A tyrosine on a beta strand, its broad ring set among mostly small neighbours, marks one edge of our site on acylphosphatase. From there the surface runs across a helix and an alanine-rich loop. Our binder is an antibody Fv. Every structure and outcome here comes from computation, not from experiment.

Target: MNEQQQTRLTATVTGTVQGVGFRYYTRKRALALGLSGIASNRADGSVLIVAEGADRAVHELASWLGSAAAPGRVNDVDGSYGAPTGEFTDFSTE

Starting binder: VH: QVQLQQSAAELARPGASVKMSCKASGYKFNFRNMHWVKQRPGQGLEWIGYIFPWFGYAEYNQNFKDKTTLTADKSSSTAYMQLNSLTSEDSAVYYCARESTSEPEYYWGQGTLVTVSA VL: DIVLTQSPASLAVSLGQRATISCRASESVSEGDRHFLNWFQQTPGQPPKLLIYGASNRASGVPARFSGSGSGTDFSLNIHPMEEDDTAMYFCQQTFSPPRTFGGGTKLEIK

Here is the predicted structure of the unmutated complex.
Amino acid sequence: MNEQQQTRLTATVTGTVQGVGFRYYTRKRALALGLSGIASNRADGSVLIVAEGADRAVHELASWLGSAAAPGRVNDVDGSYGAPTGEFTDFSTE
Amino acid sequence: QVQLQQSAAELARPGASVKMSCKASGYKFNFRNMHWVKQRPGQGLEWIGYIFPWFGYAEYNQNFKDKTTLTADKSSSTAYMQLNSLTSEDSAVYYCARESTSEPEYYWGQGTLVTVSA
Amino acid sequence: DIVLTQSPASLAVSLGQRATISCRASESVSEGDRHFLNWFQQTPGQPPKLLIYGASNRASGVPARFSGSGSGTDFSLNIHPMEEDDTAMYFCQQTFSPPRTFGGGTKLEIK
């Protein structure tokens, strides 16, 4: 078995997603999936998610962000995948 | 706003397959789960599964795993469900529904009626 | 699978009175103060419509006469006062554990 494929998700989540525990539960989910990265509140009321790790785990997080399991009210998720940078050692919030 | 337009009713014979569509508009199709639900006439609702269109990841109710195939075409914002090896038990209305966390939480298509008869 | 048992299966309520529909889960669908239990309304020939999410939160545009309550395994939908437009089927749904499941439905009509 070759090394597991790694990927990077960058997603912007819009809606009523600040002040509702969205970053906290995103971090909780990401850590459970073995992902590293960050969930950041933006001035326009959106949340930016950057996550790196195993391909399947990243896709599971992406599916979760707009699902009924995520807190708050998600109007839209706009994201892309790319090559990991390796910059994260944990999953943080800011 | 958000609209889910489902394909026309299907009339099929036992043993055949049908493939129905759910075309989405008014939101970013790729990053939202699309759920499928079965309702036989005068009966309750059964969750079939969902597809996450960005990478074609699907999860299924085990009862439908061998009966159904969920796919999506990102370029046309269309989700598909194929039913295989049809029997009279498959005669139902099938809904697609967009998953959400709040209001309106579930945008539903108008349903596709499948009728299986000899 | 988590089985949802609705009661009653059929209910007739006079205009202006209270209708109460129960949904009991075979195992808890709550984690802390989060409840993964939704209620849907369905009129004949129409797709289901979300009424209540998270046990007690009204979906946008749903009148205040609809309310939900409960936790763990026991949940209720209340309609008060009953109006003619409320004649429909009502389903509970859990999203706590795959597969997602629905209750068997309650037919509500004017007495």
């Amino acid at each position: 078995m070759n090394e597991q494929q790694q990927t990077r998700l960058t997603a912007t989540v819009t809606g009523t997603v600040q002040g509702v525990g969205f970053r906290y539960y995103t971090r909780k989910r990401a850590l459970a999936l073995g992902l590293s990265g960050i969930a950041s509140n933006r001035a326009d009321g959106s949340v930016l998610i950057v996550a790196e790790g195993a391909d399947r785990a990243v896709h599971e997080l992406a599916s979760w962000l707009g699902s009924a399991a995520a807190p708050g009210r998600v109007n839209d998720v706009d994201g892309s995948y790319g090559a990991p940078t390796g910059e994260f050692t944990d999953f943080s919030t800011e | 706003q958000v609209q889910l337009q489902q394909s026309a009713a299907e009339l099929a014979r036992p043993g055949a397959s049908v493939k129905m569509s759910c075309k989405a508009s008014g939101y970013k199709f790729n990053f939202r789960n699309m759920h499928w639900v079965k309702q036989r006439p005068g009966q309750g609702l059964e969750w079939i599964g969902y597809i996450f269109p960005w990478f074609g990841y699907a999860e299924y109710n085990q009862n439908f795993k061998d009966k159904t195939t969920l796919t999506a075409d990102k370029s046309s914002s269309t989700a598909y469900m194929q039913l295989n090896s049809l029997t009279s038990e498959d005669s139902a209305v099938y809904y697609c529904a967009r998953e959400s966390t709040s209001e309106p939480e579930y945008y539903w298509g108008q349903g596709t009626l499948v009728t299986v008869s000899a | 699978d988590i089985v949802l048992t609705q009661s009653p299966a059929s209910l007739a309520v006079s205009l202006g009175q209270r209708a109460t529909i129960s949904c009991r889960a075979s195992e808890s669908v709550s984690e802390g103060d989060r409840h993964f239990l939704n209620w849907f309304q369905q009129t004949p020939g129409q797709p289901p419509k979300l009424l209540i999410y998270g046990a007690s939160n009204r979906a946008s545009g749903v009148p205040a006469r609809f309310s939900g309550s409960g936790s763990g395994t026991d949940f209720s939908l209340n309609i008060h006062p009953m109006e003619e437009d409320d004649t429909a089927m009502y389903f509970c749904q859990q999203t706590f554990s795959p597969p997602r499941t629905f209750g068997g439905g309650t037919k509500l009509e004017i007495k």

We number each chain sequentially. H: and L: mark the binder's heavy and light chains, and unprefixed residues belong to the target. Each design is made from, and compared with, the working design, our best so far.

## Two CDR1 positions

We begin with H:p.Asn33Leu + L:p.Gly32Asp. The asparagine hydrogen-bonds to Ser63 on the helix, while the glycine has no steady partner. The pair comes out ahead in the prediction and becomes our working design. H:Leu33 rests against Ser63 and Ser67, and L:Asp32 hydrogen-bonds to Tyr25. Either the added packing or the new bond could be responsible.

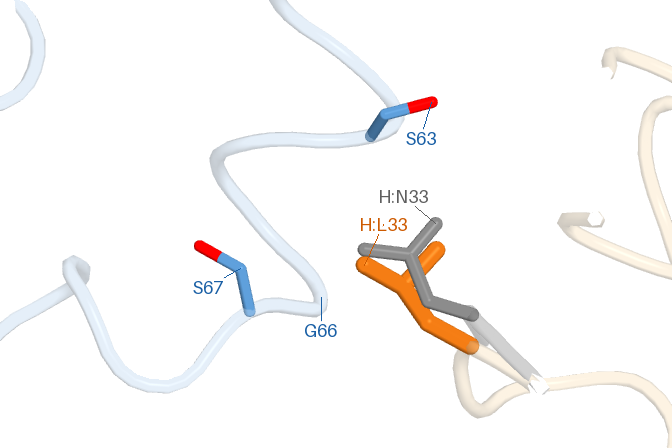
H:p.Asn33Leu beside Ser63 and Ser67, with the old side chain gray, the new one orange and target residues blue. Here and below, any dashes link polar atoms that lie close in one sampled model; the text goes by what most predictions agree on, which may be fewer bonds.

## Three hydroxyls

In H:p.Tyr50Asn + H:p.Ser100Asn + H:p.Thr101Val, the tyrosine bonds to Ser63 and the serine grazes Ala68. The threonine lies against Ser67 and Ala68 and bonds to the Val74 backbone. The set is predicted to be neutral, so we leave it. All three replacements make only glancing contact, but H:Tyr57 gains packing on Glu60 and Ser63, perhaps compensating.

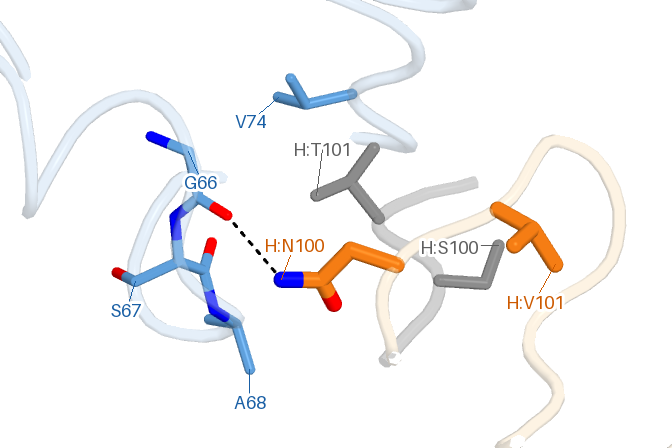
H:p.Thr101Val and H:p.Ser100Asn near Ala68 and Val74, with the old binder overlaid on the new pose.

## Along CDR-H3

Next comes H:p.Glu99Asp + H:p.Thr101Asn + H:p.Ser102Gln. These residues reach the Ala68 backbone, the Val74 backbone and Arg73, respectively. The prediction is about level, and the working design stays. H:Asp99 keeps its backbone bond, H:Asn101 meets Val74 and H:Gln102 shifts to Gly72. This stretch seems to accommodate several polar side chains.

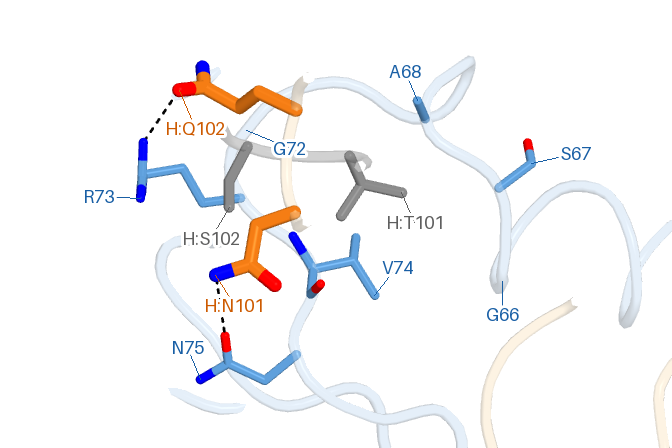
H:p.Thr101Asn and H:p.Ser102Gln near Gly72, Arg73 and Val74.

## Across the heavy loops

Consider H:p.Arg32Tyr + H:p.Tyr57Phe + H:p.Thr101Val. The arginine skims Gly66, Val74 and Asn75, the tyrosine leans on His59, and the threonine bonds to Val74. This comes out far behind in the prediction, with no reliable pose. The valine appeared in a neutral design, so suspicion falls more on the other two.

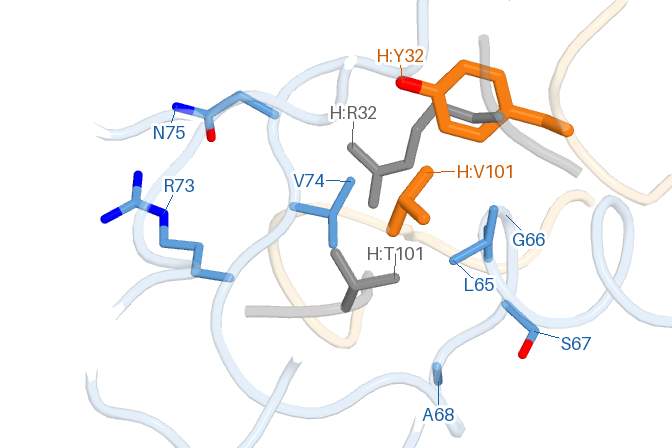
H:p.Thr101Val and H:p.Arg32Tyr near Gly66, Val74 and Asn75.

## Beta-branched side chains

Now take H:p.Tyr50Thr + H:p.Phe55Ile + H:p.Thr101Ile. The tyrosine and threonine bond to Ser63 and Val74, while the phenylalanine covers Leu9, Ala62, Val77, Gly79 and Tyr81. The combination is predicted to be strongly deleterious, and no convincing complex emerges. Isoleucine may be a poor substitute for a flat ring over that patch, though we cannot separate the mutations.

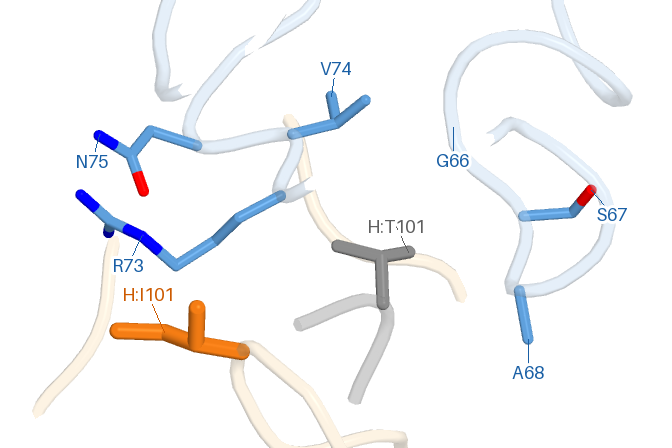
H:p.Thr101Ile near Ser67, Ala68 and Val74, with the variant overlaid on the earlier pose.

## Facing the helix

With H:p.Phe52Asn + H:p.Ser100Thr + H:p.Pro104Lys, we replace a ring lying on Ala62, Ser63 and Val77, a serine grazing Ala68, and a proline without steady contact. The result is predicted to be beneficial, and we carry all three forward. H:Asn52 now bonds to Ser63 in place of H:Tyr50, and H:Phe31 spreads onto Gly66, Val74 and Asn75. The smaller amide may let that ring settle in.

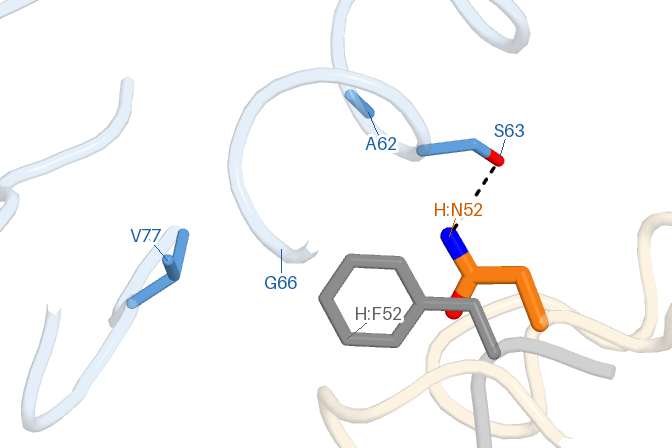
H:p.Phe52Asn among Ala62, Ser63 and Val77.

## Three larger residues

For H:p.Phe55Trp + H:p.Ser102Lys + L:p.Asp32Leu, the phenylalanine starts against His59, Ala62 and Tyr81, the serine brushes Gly72 and Arg73, and the aspartate bonds to Tyr25. The prediction puts this far behind, without a dependable pose. Crowding by tryptophan, lysine repelling Arg73 and loss of the Tyr25 bond are all plausible.

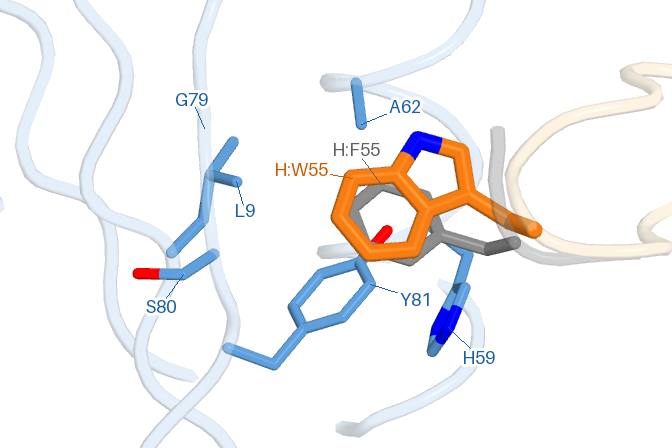
H:p.Phe55Trp near His59, Ala62 and Tyr81.

## Two charged contacts

In H:p.Lys28Arg + L:p.Asp32Leu, the lysine forms a salt bridge with Asp76 and the aspartate bonds to Tyr25. The pair is predicted to be deleterious. Arginine preserves the bridge, but leucine only skims Tyr24 and Tyr25, and H:Phe31 loses Val74. The missing hydrogen bond is a likely cost.

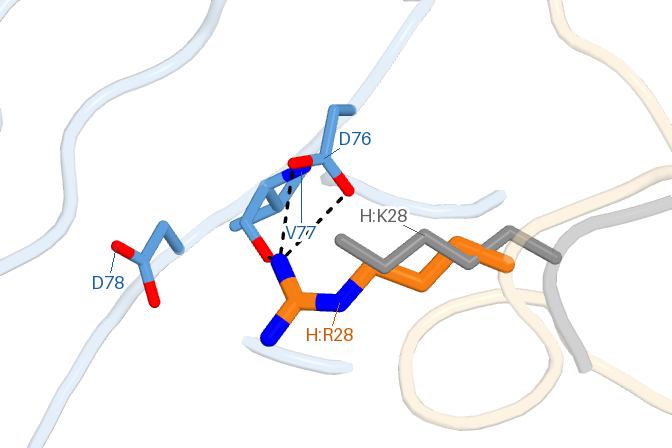
H:p.Lys28Arg beside Asp76 and Asp78.

## Strand and loop

We turn to H:p.Trp54Lys + H:p.Thr101Ser + L:p.Thr95Tyr. The tryptophan covers Ala62 and Val77 through Gly79, H:Thr101 touches Ala68, and L:Thr95 has no steady partner. This comes out ahead in the prediction and becomes the working design. Lysine merely grazes the strand, but serine bonds to the Val74 backbone and tyrosine reaches Ala68. Those gains apparently outweigh losing the tryptophan.

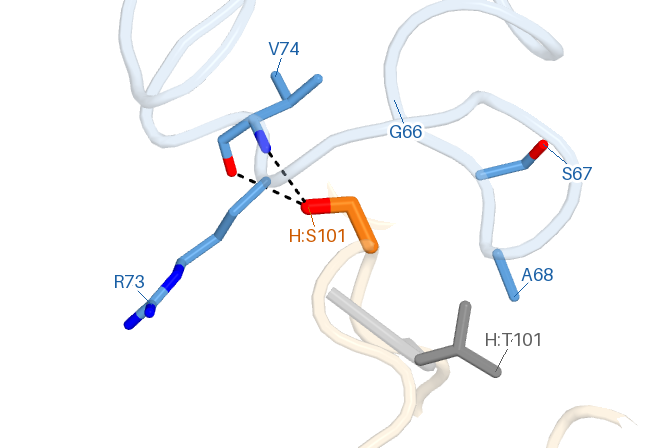
H:p.Thr101Ser near Ala68 and Val74, with the old binder overlaid on the new pose.

## Two backbone partners

H:p.Arg32Phe + H:p.Glu99Asp changes residues bonded to the backbones of Val74 and Ala68, respectively. It falls behind in the prediction. Both bonds disappear, as does the Asp76 salt bridge, and H:Phe31 loses Gly66 and Asn75. Aspartate was tolerated earlier, so the likelier culprit is phenylalanine, whose ring cannot replace arginine's hydrogen bond.

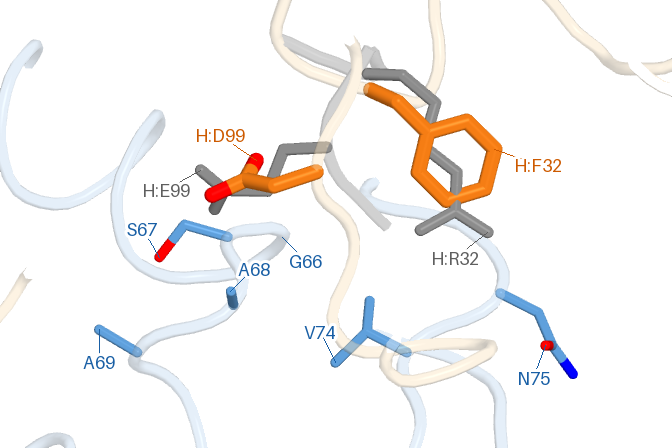
H:p.Glu99Asp and H:p.Arg32Phe near Ala68 and Val74.

## Rearranging charge

In H:p.Met34Arg + H:p.Glu99Asp + H:p.Ser102Glu, the methionine has no steady contact, the glutamate bonds to Ala68 and the serine touches Arg73. The change is predicted to be neutral and is not kept. H:Arg34 finds no partner, H:Glu102 meets Pro71, and H:Asp99 retains the backbone bond. Either acid seems workable at H:99.

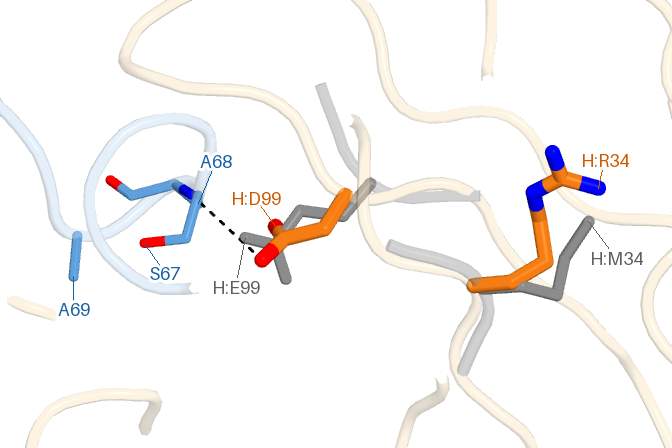
H:p.Glu99Asp and H:p.Met34Arg, with Ser67, Ala68 and Ala69.

## Across the site

Next is H:p.Phe31Asn + H:p.Tyr57Glu + L:p.Arg34Val. The phenylalanine spans Gly66 and Val74 through Val77, and the tyrosine lies on His59 and Glu60. The arginine packs against Tyr25 and Pro71 and bonds to the Ala69 backbone. The set is predicted to be severely deleterious, leaving no trustworthy pose. It probably strips away too much packing, while placing an acid near Glu60.

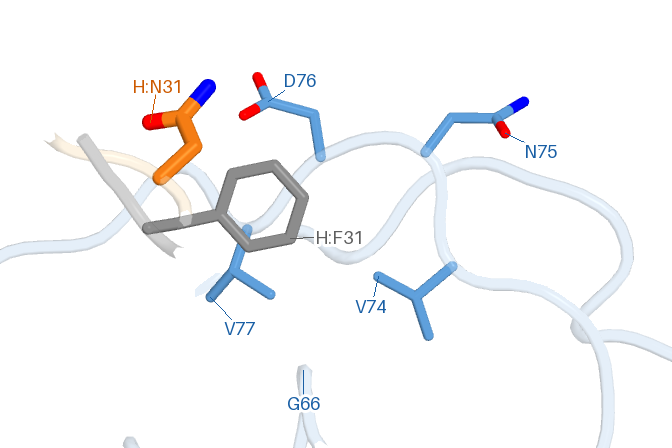
H:p.Phe31Asn near Gly66 and Val74 through Val77, with the variant overlaid on the earlier pose.

## CDR-H1 and CDR-H3

With H:p.Lys28Thr + H:p.Phe29Leu + H:p.Ser102Glu, we change the lysine paired with Asp76, a phenylalanine without steady contact, and the serine against Arg73. The design comes out ahead in the prediction, and we adopt it. Neither H:Thr28 nor H:Leu29 holds the target, and H:Glu102 just brushes Ala68 and Ala70. L:Tyr95 gains Ala69, but H:Ser101 loses Val74. These contacts do not explain the improvement.

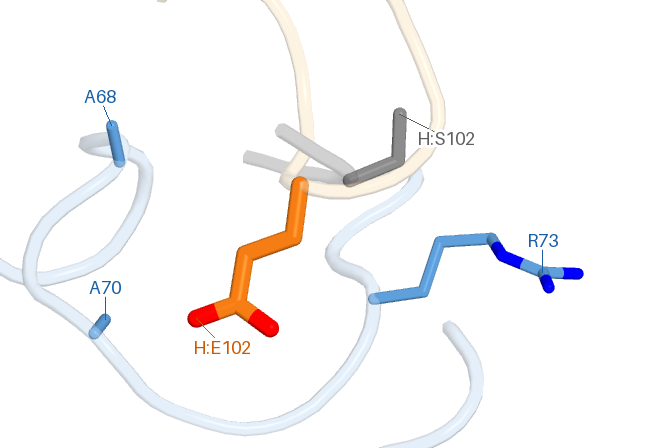
H:p.Ser102Glu near Ala68, Ala70 and Arg73.

## Exchanging rings

H:p.Tyr50Trp + L:p.Tyr95His replaces one tyrosine on Ser63 and another on Ala68 and Ala69. It lands far behind in the prediction. Both new rings keep those partners, although H:Tyr57 loses a hydrogen bond to Glu60. The contacts scarcely account for so large a drop.

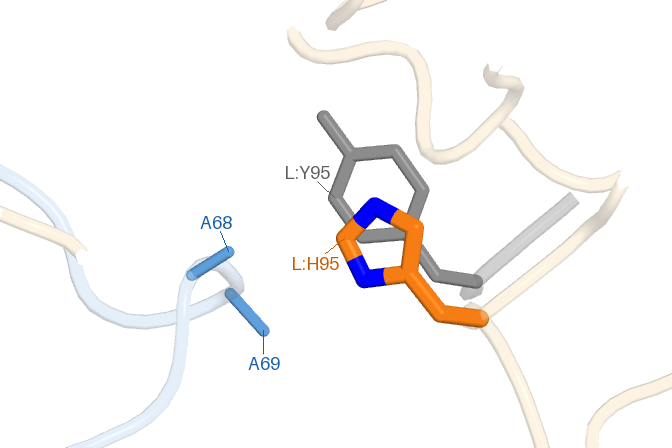
L:p.Tyr95His beside Ala68 and Ala69.

## Around Ser63

In H:p.Leu33Asn + H:p.Asn52Ala + L:p.Arg100Ile, the leucine packs against Ser63, the asparagine bonds to it, and the arginine has no steady partner. The prediction is that this is deleterious. Both heavy-chain replacements only graze Ser63, and H:Tyr57 loses its Glu60 bond. H:Tyr50 picks up a bond to Ser63, apparently too little to make up for the looser fit.

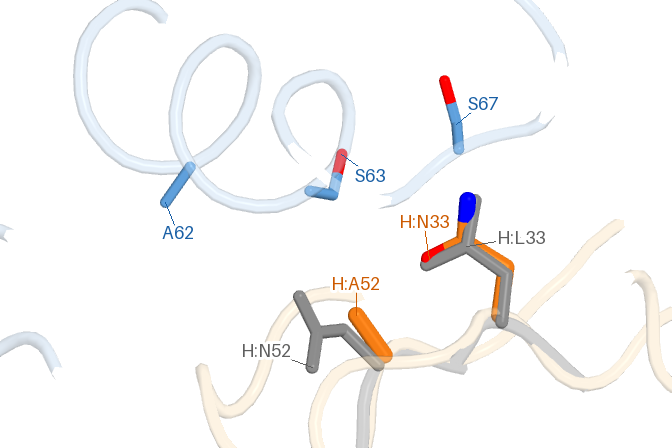
H:p.Leu33Asn and H:p.Asn52Ala around Ser63 and Ser67.

## A ring and an acid

H:p.Phe31Thr + L:p.Asp32Leu alters the ring over Gly66 and Val74 through Val77, along with the Tyr25 partner. This is predicted to be strongly deleterious. Threonine makes no lasting contact, and leucine moves to Tyr24. The same leucine accompanies a milder loss earlier, suggesting that removing the ring adds substantially to the damage.

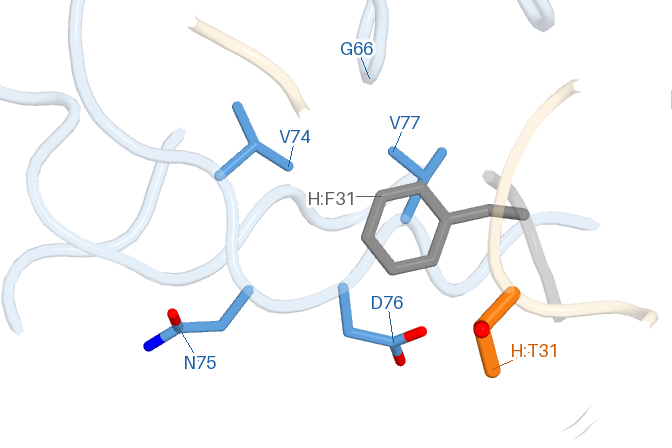
H:p.Phe31Thr near Gly66, Val74 and Val77.

## Nonpolar substitutions

Now consider H:p.Tyr50Phe + L:p.Asp32Leu + L:p.Tyr95Leu, whose original residues meet Ser63, Tyr25, and Ala68 with Ala69, respectively. The design comes out behind in the prediction. H:Phe50 and L:Leu95 keep their partners, but L:Leu32 trades the Tyr25 bond for packing on Tyr24, and L:Arg34 loses its Ala69 bond. Again, nonpolar contact seems a poor exchange for these hydrogen bonds.

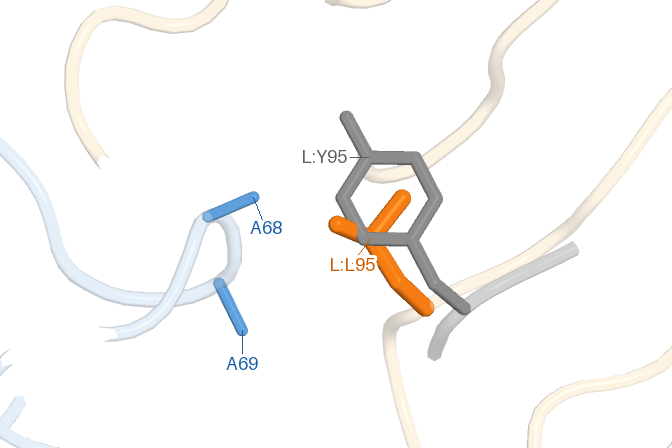
L:p.Tyr95Leu beside Ala68 and Ala69.

## Moving basic residues

In H:p.Arg32Tyr + H:p.Lys54Arg + H:p.Ser101Lys, the arginine bonds to the Val74 backbone, the lysine skims Val77 through Gly79, and the serine brushes Arg73. The set is predicted to be deleterious. H:Arg54 gains a salt bridge to Asp76 and a bond to the Val77 backbone, but H:Tyr32 loses contact and H:Lys101 only grazes Val74. Losing the arginine's Val74 bond may outweigh those gains.

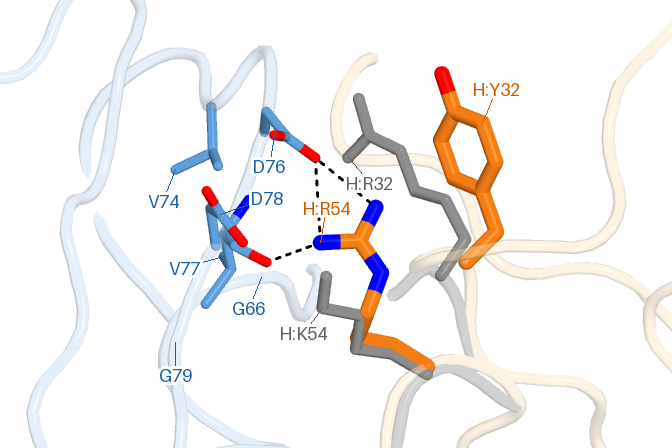
H:p.Lys54Arg and H:p.Arg32Tyr near Val74, Asp76 and Val77.

## What the target asks for

Our best design is the one completed by H:p.Lys28Thr + H:p.Phe29Leu + H:p.Ser102Glu. It comes out far ahead of the start in the prediction, with a confidently modelled interface.

Final binder: VH: QVQLQQSAAELARPGASVKMSCKASGYTLNFRLMHWVKQRPGQGLEWIGYINPKFGYAEYNQNFKDKTTLTADKSSSTAYMQLNSLTSEDSAVYYCARETSEEKEYYWGQGTLVTVSA VL: DIVLTQSPASLAVSLGQRATISCRASESVSEDDRHFLNWFQQTPGQPPKLLIYGASNRASGVPARFSGSGSGTDFSLNIHPMEEDDTAMYFCQQYFSPPRTFGGGTKLEIK

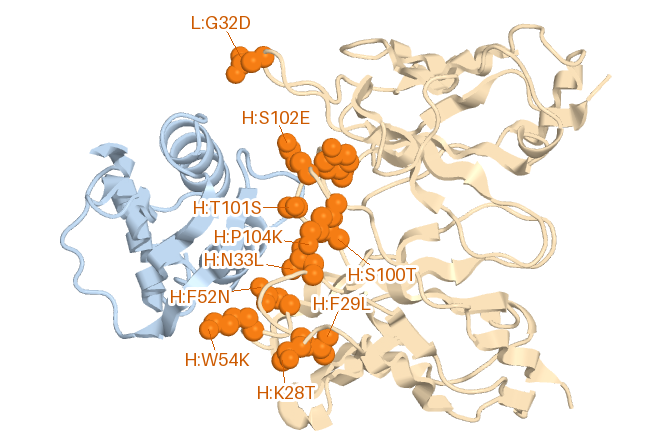
The final complex, with the target pale blue, the binder pale orange and side chains changed from the start as orange spheres.

Because mutations travel in groups, individual assignments remain inferences. The predictions favor phenylalanines at H:31 and H:55, lying across the strand from Val74 to Tyr81. Around Ser63, they favor leucine at H:33 and a small hydrogen-bonding amide at H:52, with H:Tyr50 alongside and H:Tyr57 reaching Glu60. L:Tyr95 covers the loop's alanines.

The exposed backbone suits polar partners: H:Arg32 for Val74, an acid at H:99 for Ala68, and L:Arg34 for Ala69. L:Asp32 bonds to Tyr25, while L:Glu31 and H:Glu103 pair with Lys28 and Arg73. The Asp76 salt bridge appears dispensable.

The predictions argue against aromatics at H:32, leucine at L:32, replacing either of those phenylalanines, and lysine at H:101 or H:102 near Arg73. Overall, they favor flat rings on the strand and hydrogen bonds along the loop.